The target was a response regulatory domain-containing protein from an Acidobacteriota bacterium. Its site was a largely helical surface, with nonpolar and aromatic side chains bordered by charged and polar ones, several of them on loops. The starting binder was a helical miniprotein of 71 residues. Nothing here was measured: every structure and every effect on binding is a prediction.

Target sequence: MNLARSAPTLLASAPGAIKASASEIDIRSIPVTRILIVDDNPAVRRYLRAILEQQESWKVCGEARTGAEALHQVLEATPDLVVLDYQMPDLNGVDVARQIAEMFPKLPILMVTLHLSTQLSEAAREAGVRGACAKQDIGSVVEAVDLLLHDKTYFPMNSTAPSA

Starting binder: NNEEEKEEKLKEEFMMSGLLFMFLLKNPEKYSFEEIKEVFEEIKELAKKDEELRKMFEKFEEKYEEFLKKQ

The two are predicted to dock like this:
């Protein structure tokens, strides 16, 4: 049985493809950004899904609770961005990020973690992570995701690379 | 160490469930009564495990009572 895709993408996004008259916008024609959430805490995953899907052009296309599940879901769900925890029962998020980046070097990864240090930020950046956010500042995740989707980075000032 | 990690996970779970609960209450047309009640009961169970969380839980009790009056 073929399951309907959880995030049926109407079409691959094309630059400038959305041309709506000033008086009418068909929201169903807006390209959908597919986000994978990786965190072993179900409360975190539920909250992240709720706030991310408030953005009508974003959809959570999958969830993972472990590093192994995350690697599988990147292949299966083909996300446009991964929100990735550091602390997981099998693998840490830096190791997972490194493996994802080897397979998909252009796939943006946002790390969301309880404790963000300069050392973790540097390790994450080296592994290919493009943004990091402490869970205490989880309200900033929407902004961080938006920046990463536009080829920007998001590293809080006090955890920025040594040149800062 | 595992004990500090378990305590941090408990606080994380309580914090995140509380944020979710408040979000659901602000969007009642998108979420069922059962979903809202489920999250409230999860916060209640988490609060039983730590005295500071139990005190913080009172705020969620007030919000839930307000929600029930509107049903």
């Amino acid at each position: 049985m073929n399951l309907a895709r959880s995030a049926p993408t109407l079409l691959a996004s094309a630059p400038g493809a959305i041309k709506a008259s000033a008086s009418e916008i068909d929201i169903r024609s807006i390209p959908v950004t597919r986000i994978l959430i990786v965190d072993d805490n179900p409360a975190v995953r539920r909250y992240l899904r709720a706030i991310l899907e408030q953005q009508e052009s974003w959809k959570v296309c999958g969830e993972a609770r472990t590093g192994a599940e995350a690697l599988h879901q990147v292949l299966e769900a083909t996300p446009d961005l991964v929100v990735l925890d550091y602390q997981m029962p099998d693998l840490n998020g830096v190791d997972v990020a490194r493996q994802i980046a080897e397979m998909f070097p252009k796939l943006p990864i946002l790390m969301v973690t309880l404790h963000l240090s300069t050392q973790l930020s540097e390790a994450a950046r080296e592994a290919g992570v493009r943004g990091a956010c402490a869970k205490q500042d989880i309200g900033s995740v929407v902004e961080a995701v938006d920046l990463l989707l536009h080829d920007k980075t998001y590293f809080p000032m006090n955890s920025t690379a040594p040149s800062a | 160490n595992n004990e500090e990690e378990k305590e941090e996970k408990l606080k994380e779970e309580f914090m995140m469930s509380g944020l979710l609960f408040m979000f659901l209450l602000k969007n009642p047309e998108k979420y069922s009564f059962e979903e809202i009640k489920e999250v409230f009961e999860e916060i209640k169970e988490l609060a039983k495990k730590d005295e500071e969380l139990r005190k913080m839980f009172e705020k969620f009790e007030e919000k839930y009572e307000e929600f029930l009056k509107k049903q």

The binder laid its first helix across the target's Ala43, Val44, Tyr47 and Ala50, with Asp40, Asn41 and Lys135 toward one end and Arg46 alongside. Each step made a mutation in the template, the best binder so far, and was judged against it.

## Step 1: V39K

Val39, in the binder's second helix, grazed the target's Arg46. When V39K was put into the binder, predicted affinity fell sharply, and the template was kept. The mutant could not be placed on the target with confidence, so its contacts were unknown. A positive charge beside Arg46 may have been repelled, or the position may simply have needed valine's compact shape.

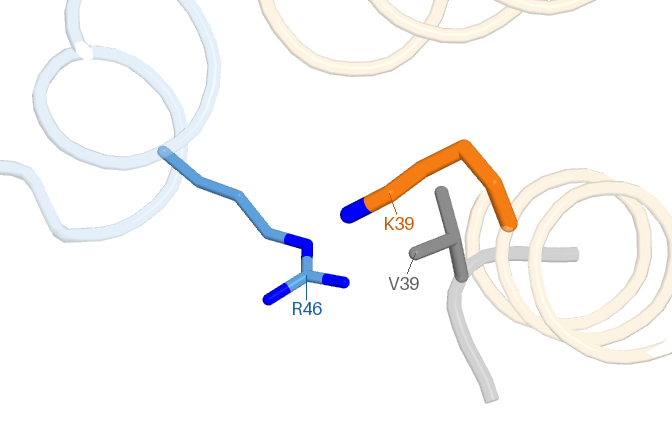
V39K beside the target's Arg46, with the old side chain in gray, the new one in orange and target residues in blue. Each close-up shows one of several predicted models, with close polar atoms joined by dashes; the text goes by what most predictions agree on, which may be fewer bonds.

## Step 2: V39's neighbour at the interface, L20Q

Leu20, in the binder's first helix, rested against the target's Arg46 and Tyr47. Compared with the template, L20Q produced far looser predicted binding and was dropped. No reliable arrangement of the complex emerged. The tyrosine ring and the arginine's carbon stem probably called for a nonpolar partner, whereas an amide is costly to bury without hydrogen bonds.

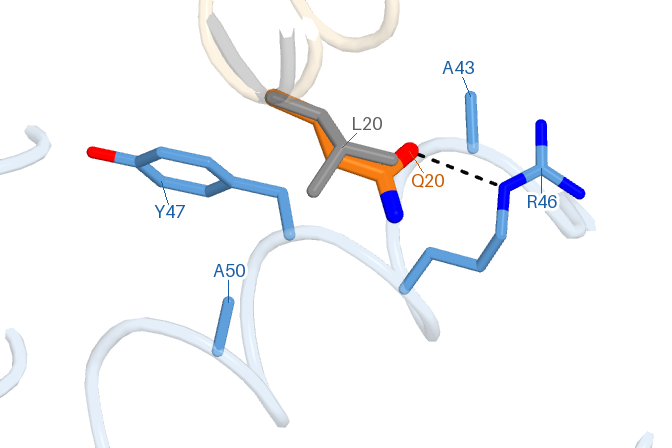
L20Q with the target's Ala43, Arg46, Tyr47 and Ala50.

## Step 3: L20F

The binder's Leu20, still lying on the target's Arg46 and Tyr47, was next made aromatic. L20F was predicted to improve binding greatly, and the mutant became the template. Phe20 kept both partners and also reached the target's Ala50. Elsewhere, the binder's Ser17 gained a hydrogen bond to Arg46, while its Glu12 lost touch with the target's Leu114. The broad ring probably covered this patch more fully than leucine, without the polarity of glutamine.

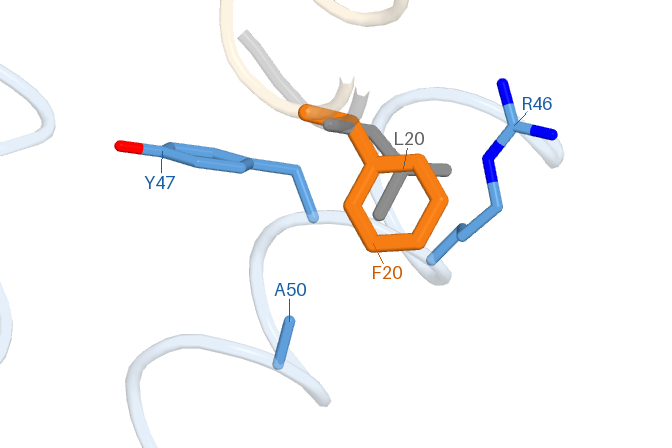
L20F with the target's Arg46, Tyr47 and Ala50.

## Step 4: E42L

Glu42, in the binder's second helix, formed a salt bridge with the target's Arg46. Introducing E42L lowered predicted affinity steeply, so glutamate stayed. Leucine only brushed the arginine. The loss of a charge partner for Arg46 was the likely cost, and so slight a nonpolar contact seemed unable to repay it.

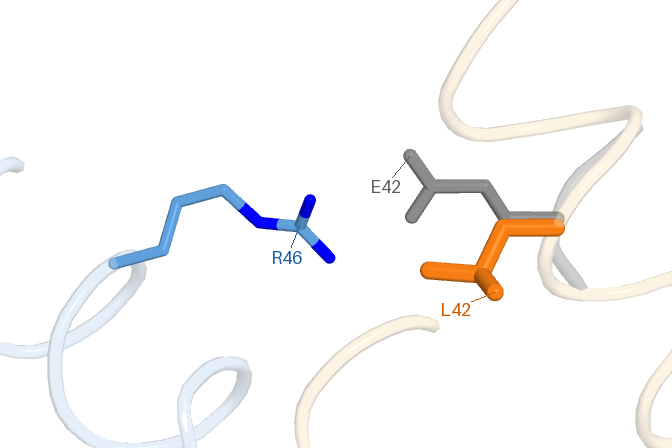
E42L beside the target's Arg46.

## Step 5: V39P

The binder's Val39 still lay at the fringe of the target's Arg46. With V39P in the binder, computed affinity dropped a long way, and the mutation was discarded. Proline touched Arg46 just as lightly. The binder's Met15 gained contact with the target's Lys135 and Gln136, but its Asn27 lost a hydrogen bond to the target's Gln54. Proline probably disturbed the second helix. Since lysine had also fared badly, valine may have mattered chiefly for holding the binder in shape.

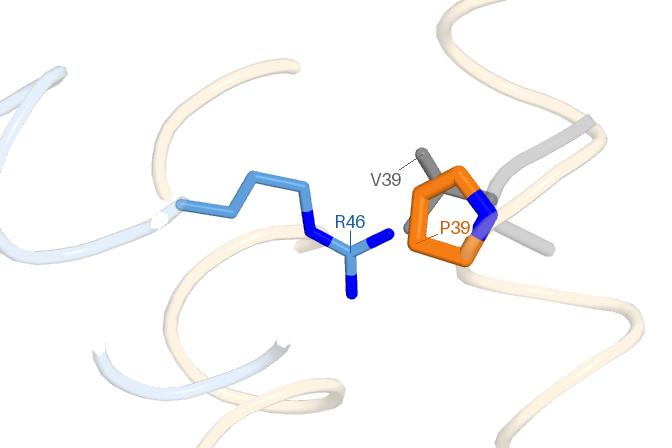
V39P beside the target's Arg46.

## Step 6: F23L

Phe23, in the binder's first helix, lay against the target's Ala50, Ile51 and Gln54. Relative to the template, F23L gave about equivalent predicted binding and was not adopted. Leucine retained only Ala50. The binder's Asn27 lost its hydrogen bond to Gln54, and its Met15 picked up the target's Lys135. A smaller nonpolar side chain apparently sufficed at this end of the site.

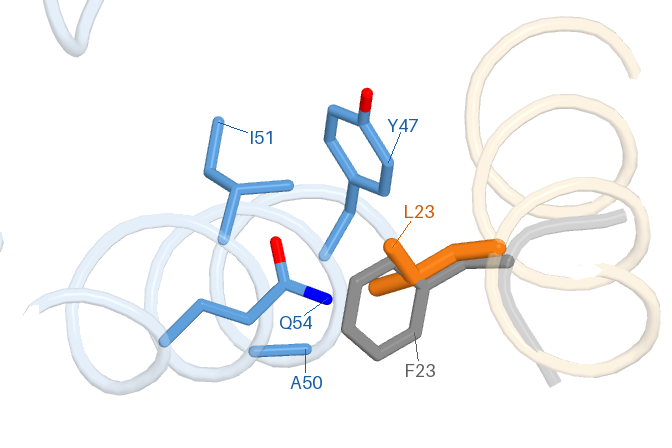
F23L with the target's Tyr47, Ala50, Ile51 and Gln54.

## Step 7: E12I

Glu12, in the binder's first helix, formed a salt bridge with the target's Lys135, hydrogen-bonded to Asn41 and leaned on Asn41 and Val44, but sat near the like charge of Asp39. E12I made little difference to predicted binding, and the template stood. Isoleucine settled against the target's Leu114 and Lys135. Relief from repulsion, together with nonpolar contact, may have offset the lost polar bonds.

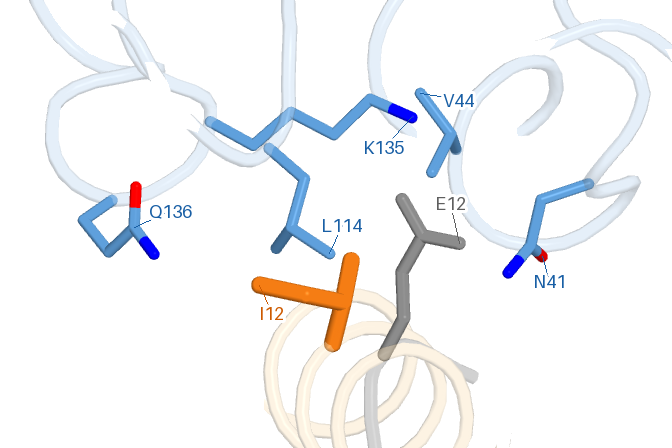
E12I with the target's Asn41, Val44, Leu114, Lys135 and Gln136.

## Step 8: L19I

Leu19, in the binder's first helix, pressed against the target's Tyr47. Introducing L19I greatly lowered expected affinity, and leucine was retained. Isoleucine touched Tyr47 and also the target's Ile138, but the binder's Glu12 parted from the target's Val44, and its Phe20 from Ala50. Branching next to the backbone may have shifted how the helix sat, so that equal size and similar chemistry were not enough.

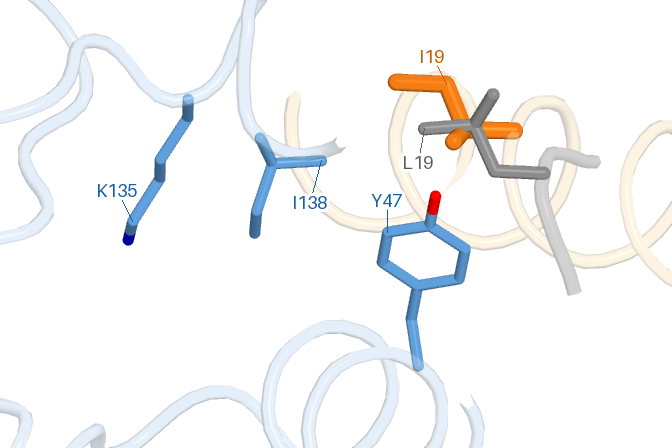
L19I with the target's Tyr47, Lys135 and Ile138.

## Step 9: K9F

Lys9, early in the binder's first helix, made a salt bridge with the target's Asp40. When K9F was put into the binder, predicted affinity rose, and this design became the template. Phe9 lay against the target's Asp40 and Asn41 and made a backbone hydrogen bond to Asn41. A salt bridge exposed to water is often worth little, and a ring fitted against this loop probably offered more.

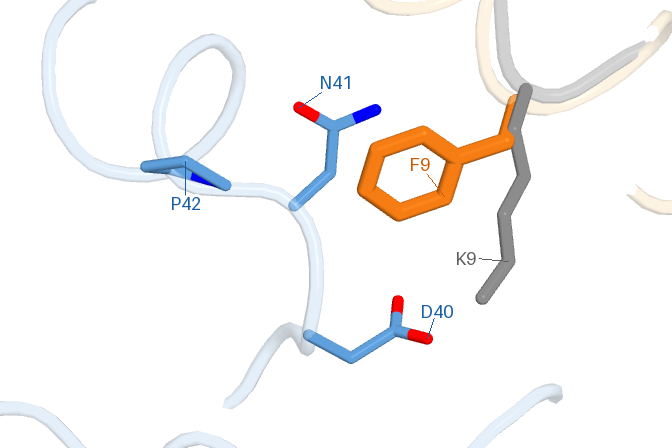
K9F with the target's Asp40, Asn41 and Pro42.

## Step 10: R54A

Arg54, in the binder's third helix, had no lasting contact with the target. Set against the template, R54A produced much the same predicted binding and was not carried forward. Alanine also stayed clear of the target, which probably explained the indifference.

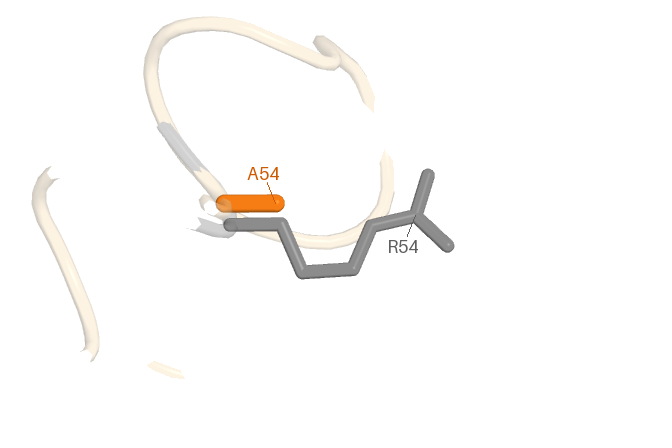
R54A, with no target residue close enough to be drawn.

## Step 11: M15Y

Met15, in the binder's first helix, skimmed the target's Leu114 and Lys135. M15Y was predicted to leave binding about as it was, so methionine remained. Tyrosine made only glancing contact with the target's Lys135 and Gln136. At this rim position, the ring apparently found little surface to cover.

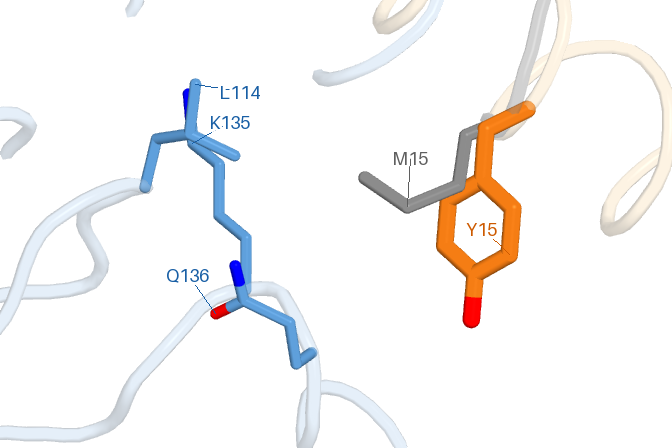
M15Y with the target's Leu114, Lys135 and Gln136.

## Step 12: E13S

Glu13, in the binder's first helix, rested on the target's Ala43. Introducing E13S kept computed affinity roughly level, and the template was unchanged. Serine hydrogen-bonded to the target's Asn41, while the binder's Phe9 lost its backbone bond to that residue. One polar contact may have stood in for the other.

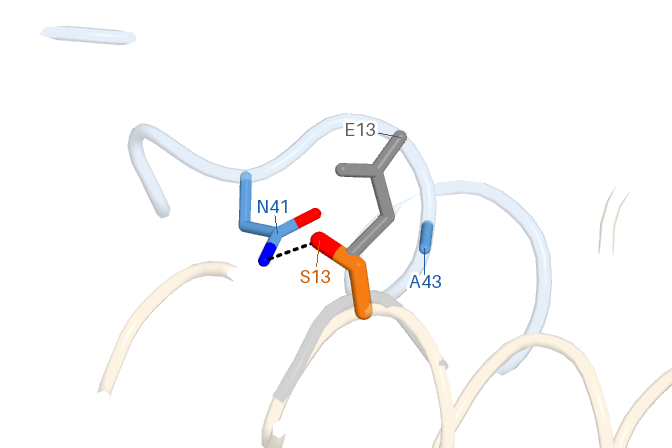
E13S with the target's Asn41 and Ala43.

## Step 13: N2S

Asn2, at the start of the binder's first helix, made no steady contact with the target. With N2S in place, predicted affinity held, and the mutation was set aside. Serine did not engage the target either, so the exchange probably left the interface untouched.

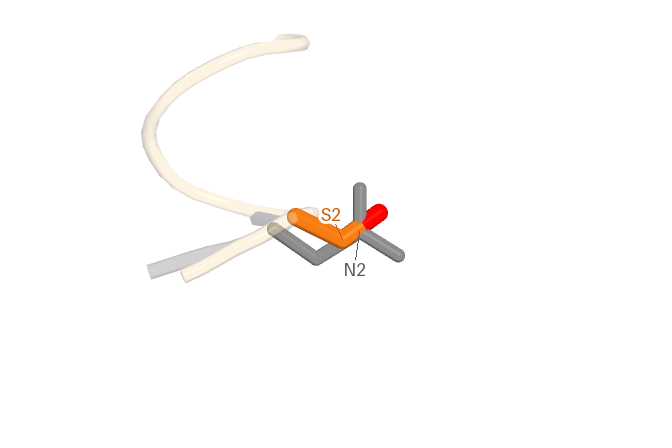
N2S, with no target residue near enough to be shown.

## Step 14: S17V

Ser17, in the binder's first helix, hydrogen-bonded to the target's Arg46. Compared with the template, S17V gave similar predicted binding and was not taken up. Valine sat loosely by the target's Ala43 and Arg46, and the binder's Phe9 lost its backbone bond to the target's Asn41. Neither hydrogen bond therefore seemed essential.

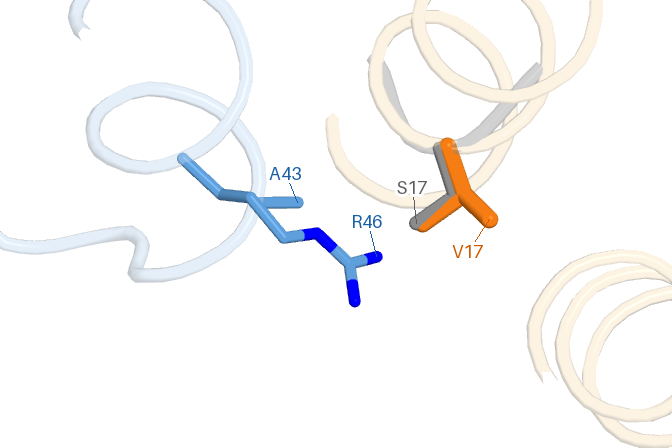
S17V with the target's Ala43 and Arg46.

## Step 15: F23L

The binder's Phe23, still against the target's Ala50, Ile51 and Gln54, was mutated again, now in the template carrying Phe9. F23L had no clear effect on predicted binding, and phenylalanine stayed. This time leucine met the target's Tyr47 as well as Ala50. In both backgrounds, the ring's reach to Ile51 and Gln54 appeared dispensable.

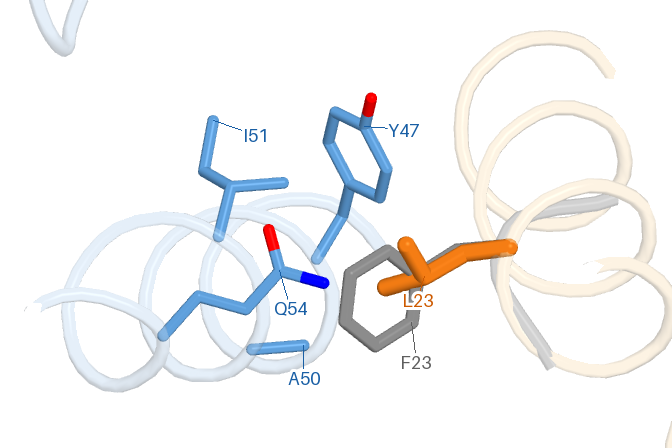
F23L with the target's Tyr47, Ala50, Ile51 and Gln54.

## Step 16: E13L

The binder's Glu13 still lay on the target's Ala43. Introducing E13L lowered predicted affinity severely, and the mutation was dropped. Leucine kept the Ala43 contact, and the binder's Met16 and Phe23 gained contact with the target's Tyr47. However, its Phe9 and Glu12 both lost hydrogen bonds to the target's Asn41, and Glu12 left Val44. A bulky nonpolar group may have unsettled the fit beside Asn41 in a way that small, polar serine had not.

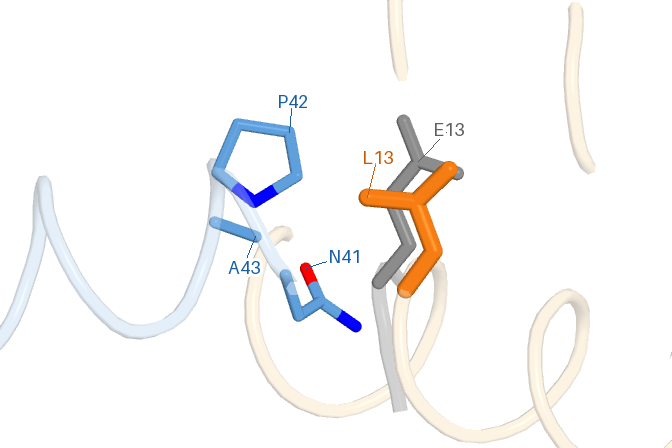
E13L with the target's Asn41, Pro42 and Ala43.

## Step 17: E13N

Glu13 of the binder, in contact with the target's Ala43, was next exchanged for an amide. When E13N was put in, modelled affinity fell, so glutamate was kept. Asparagine only grazed the target's Asn41 and Ala43, and the binder's Phe9 lost both its contact with the target's Asp40 and its backbone bond to Asn41. Polarity alone seemed insufficient: unlike serine, asparagine supplied no replacement hydrogen bond.

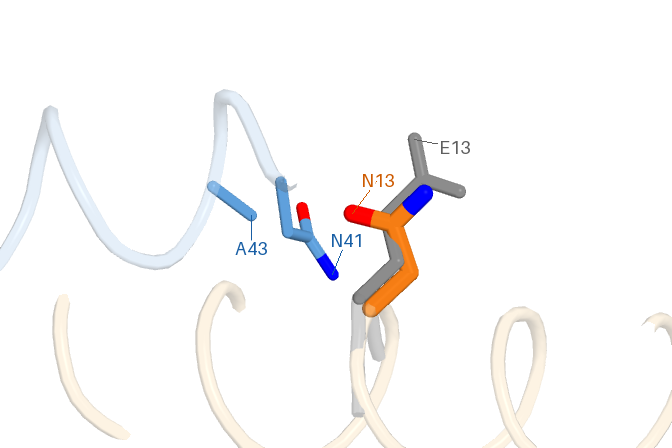
E13N with the target's Asn41 and Ala43.

## Step 18: E13I

The binder's Glu13, resting on the target's Ala43, was changed to a branched nonpolar residue. Relative to the template, E13I produced looser predicted binding and was discarded. Isoleucine scarcely reached the target's Asn41 and Ala43. The binder's Met16 and Phe23 gained the target's Tyr47, but its Phe9 lost the backbone bond to Asn41, and its Glu12 no longer lay against Val44 and Lys135.

Every replacement at position 13, including the tolerated serine, cost Phe9 that bond, so its loss alone did not explain the outcomes. Leucine, asparagine and isoleucine all branch close to the backbone and may have fitted this spot poorly.

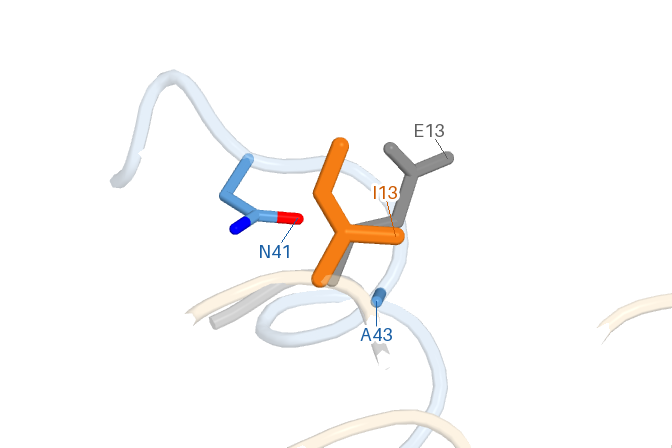
E13I with the target's Asn41 and Ala43.

## What the target wanted

The best design carried K9F/L20F. It was predicted to bind far better than the starting binder, with a confidently modelled interface.

Final binder: NNEEEKEEFLKEEFMMSGLFFMFLLKNPEKYSFEEIKEVFEEIKELAKKDEELRKMFEKFEEKYEEFLKKQ

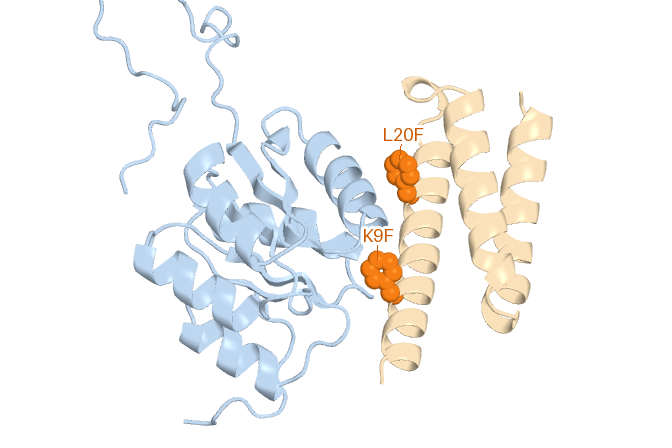
The whole final complex, with the target in pale blue, the binder in pale orange and the side chains that differ from the start as orange spheres.

The predictions favored a nonpolar face on the binder's first helix, with phenylalanine at position 20 over the target's Arg46, Tyr47 and Ala50, and leucine at 19 against Tyr47. Phenylalanine was also preferred to lysine at 9, on the target's Asp40 and Asn41. In the second helix, they favored glutamate at 42 to pair with Arg46, and valine at 39. The binder's Met16, on the target's Ala43, Val44, Lys135 and Ile138, and its Glu8, on Leu114 and His115, also formed part of the interface but were never varied.

Other binder positions were more forgiving. Predicted binding was similar with phenylalanine or leucine at 23, glutamate or isoleucine at 12, glutamate or serine at 13, methionine or tyrosine at 15, and serine or valine at 17. The predictions argued against glutamine at 20, isoleucine at 19, leucine at 42, lysine or proline at 39, and leucine, isoleucine or asparagine at 13.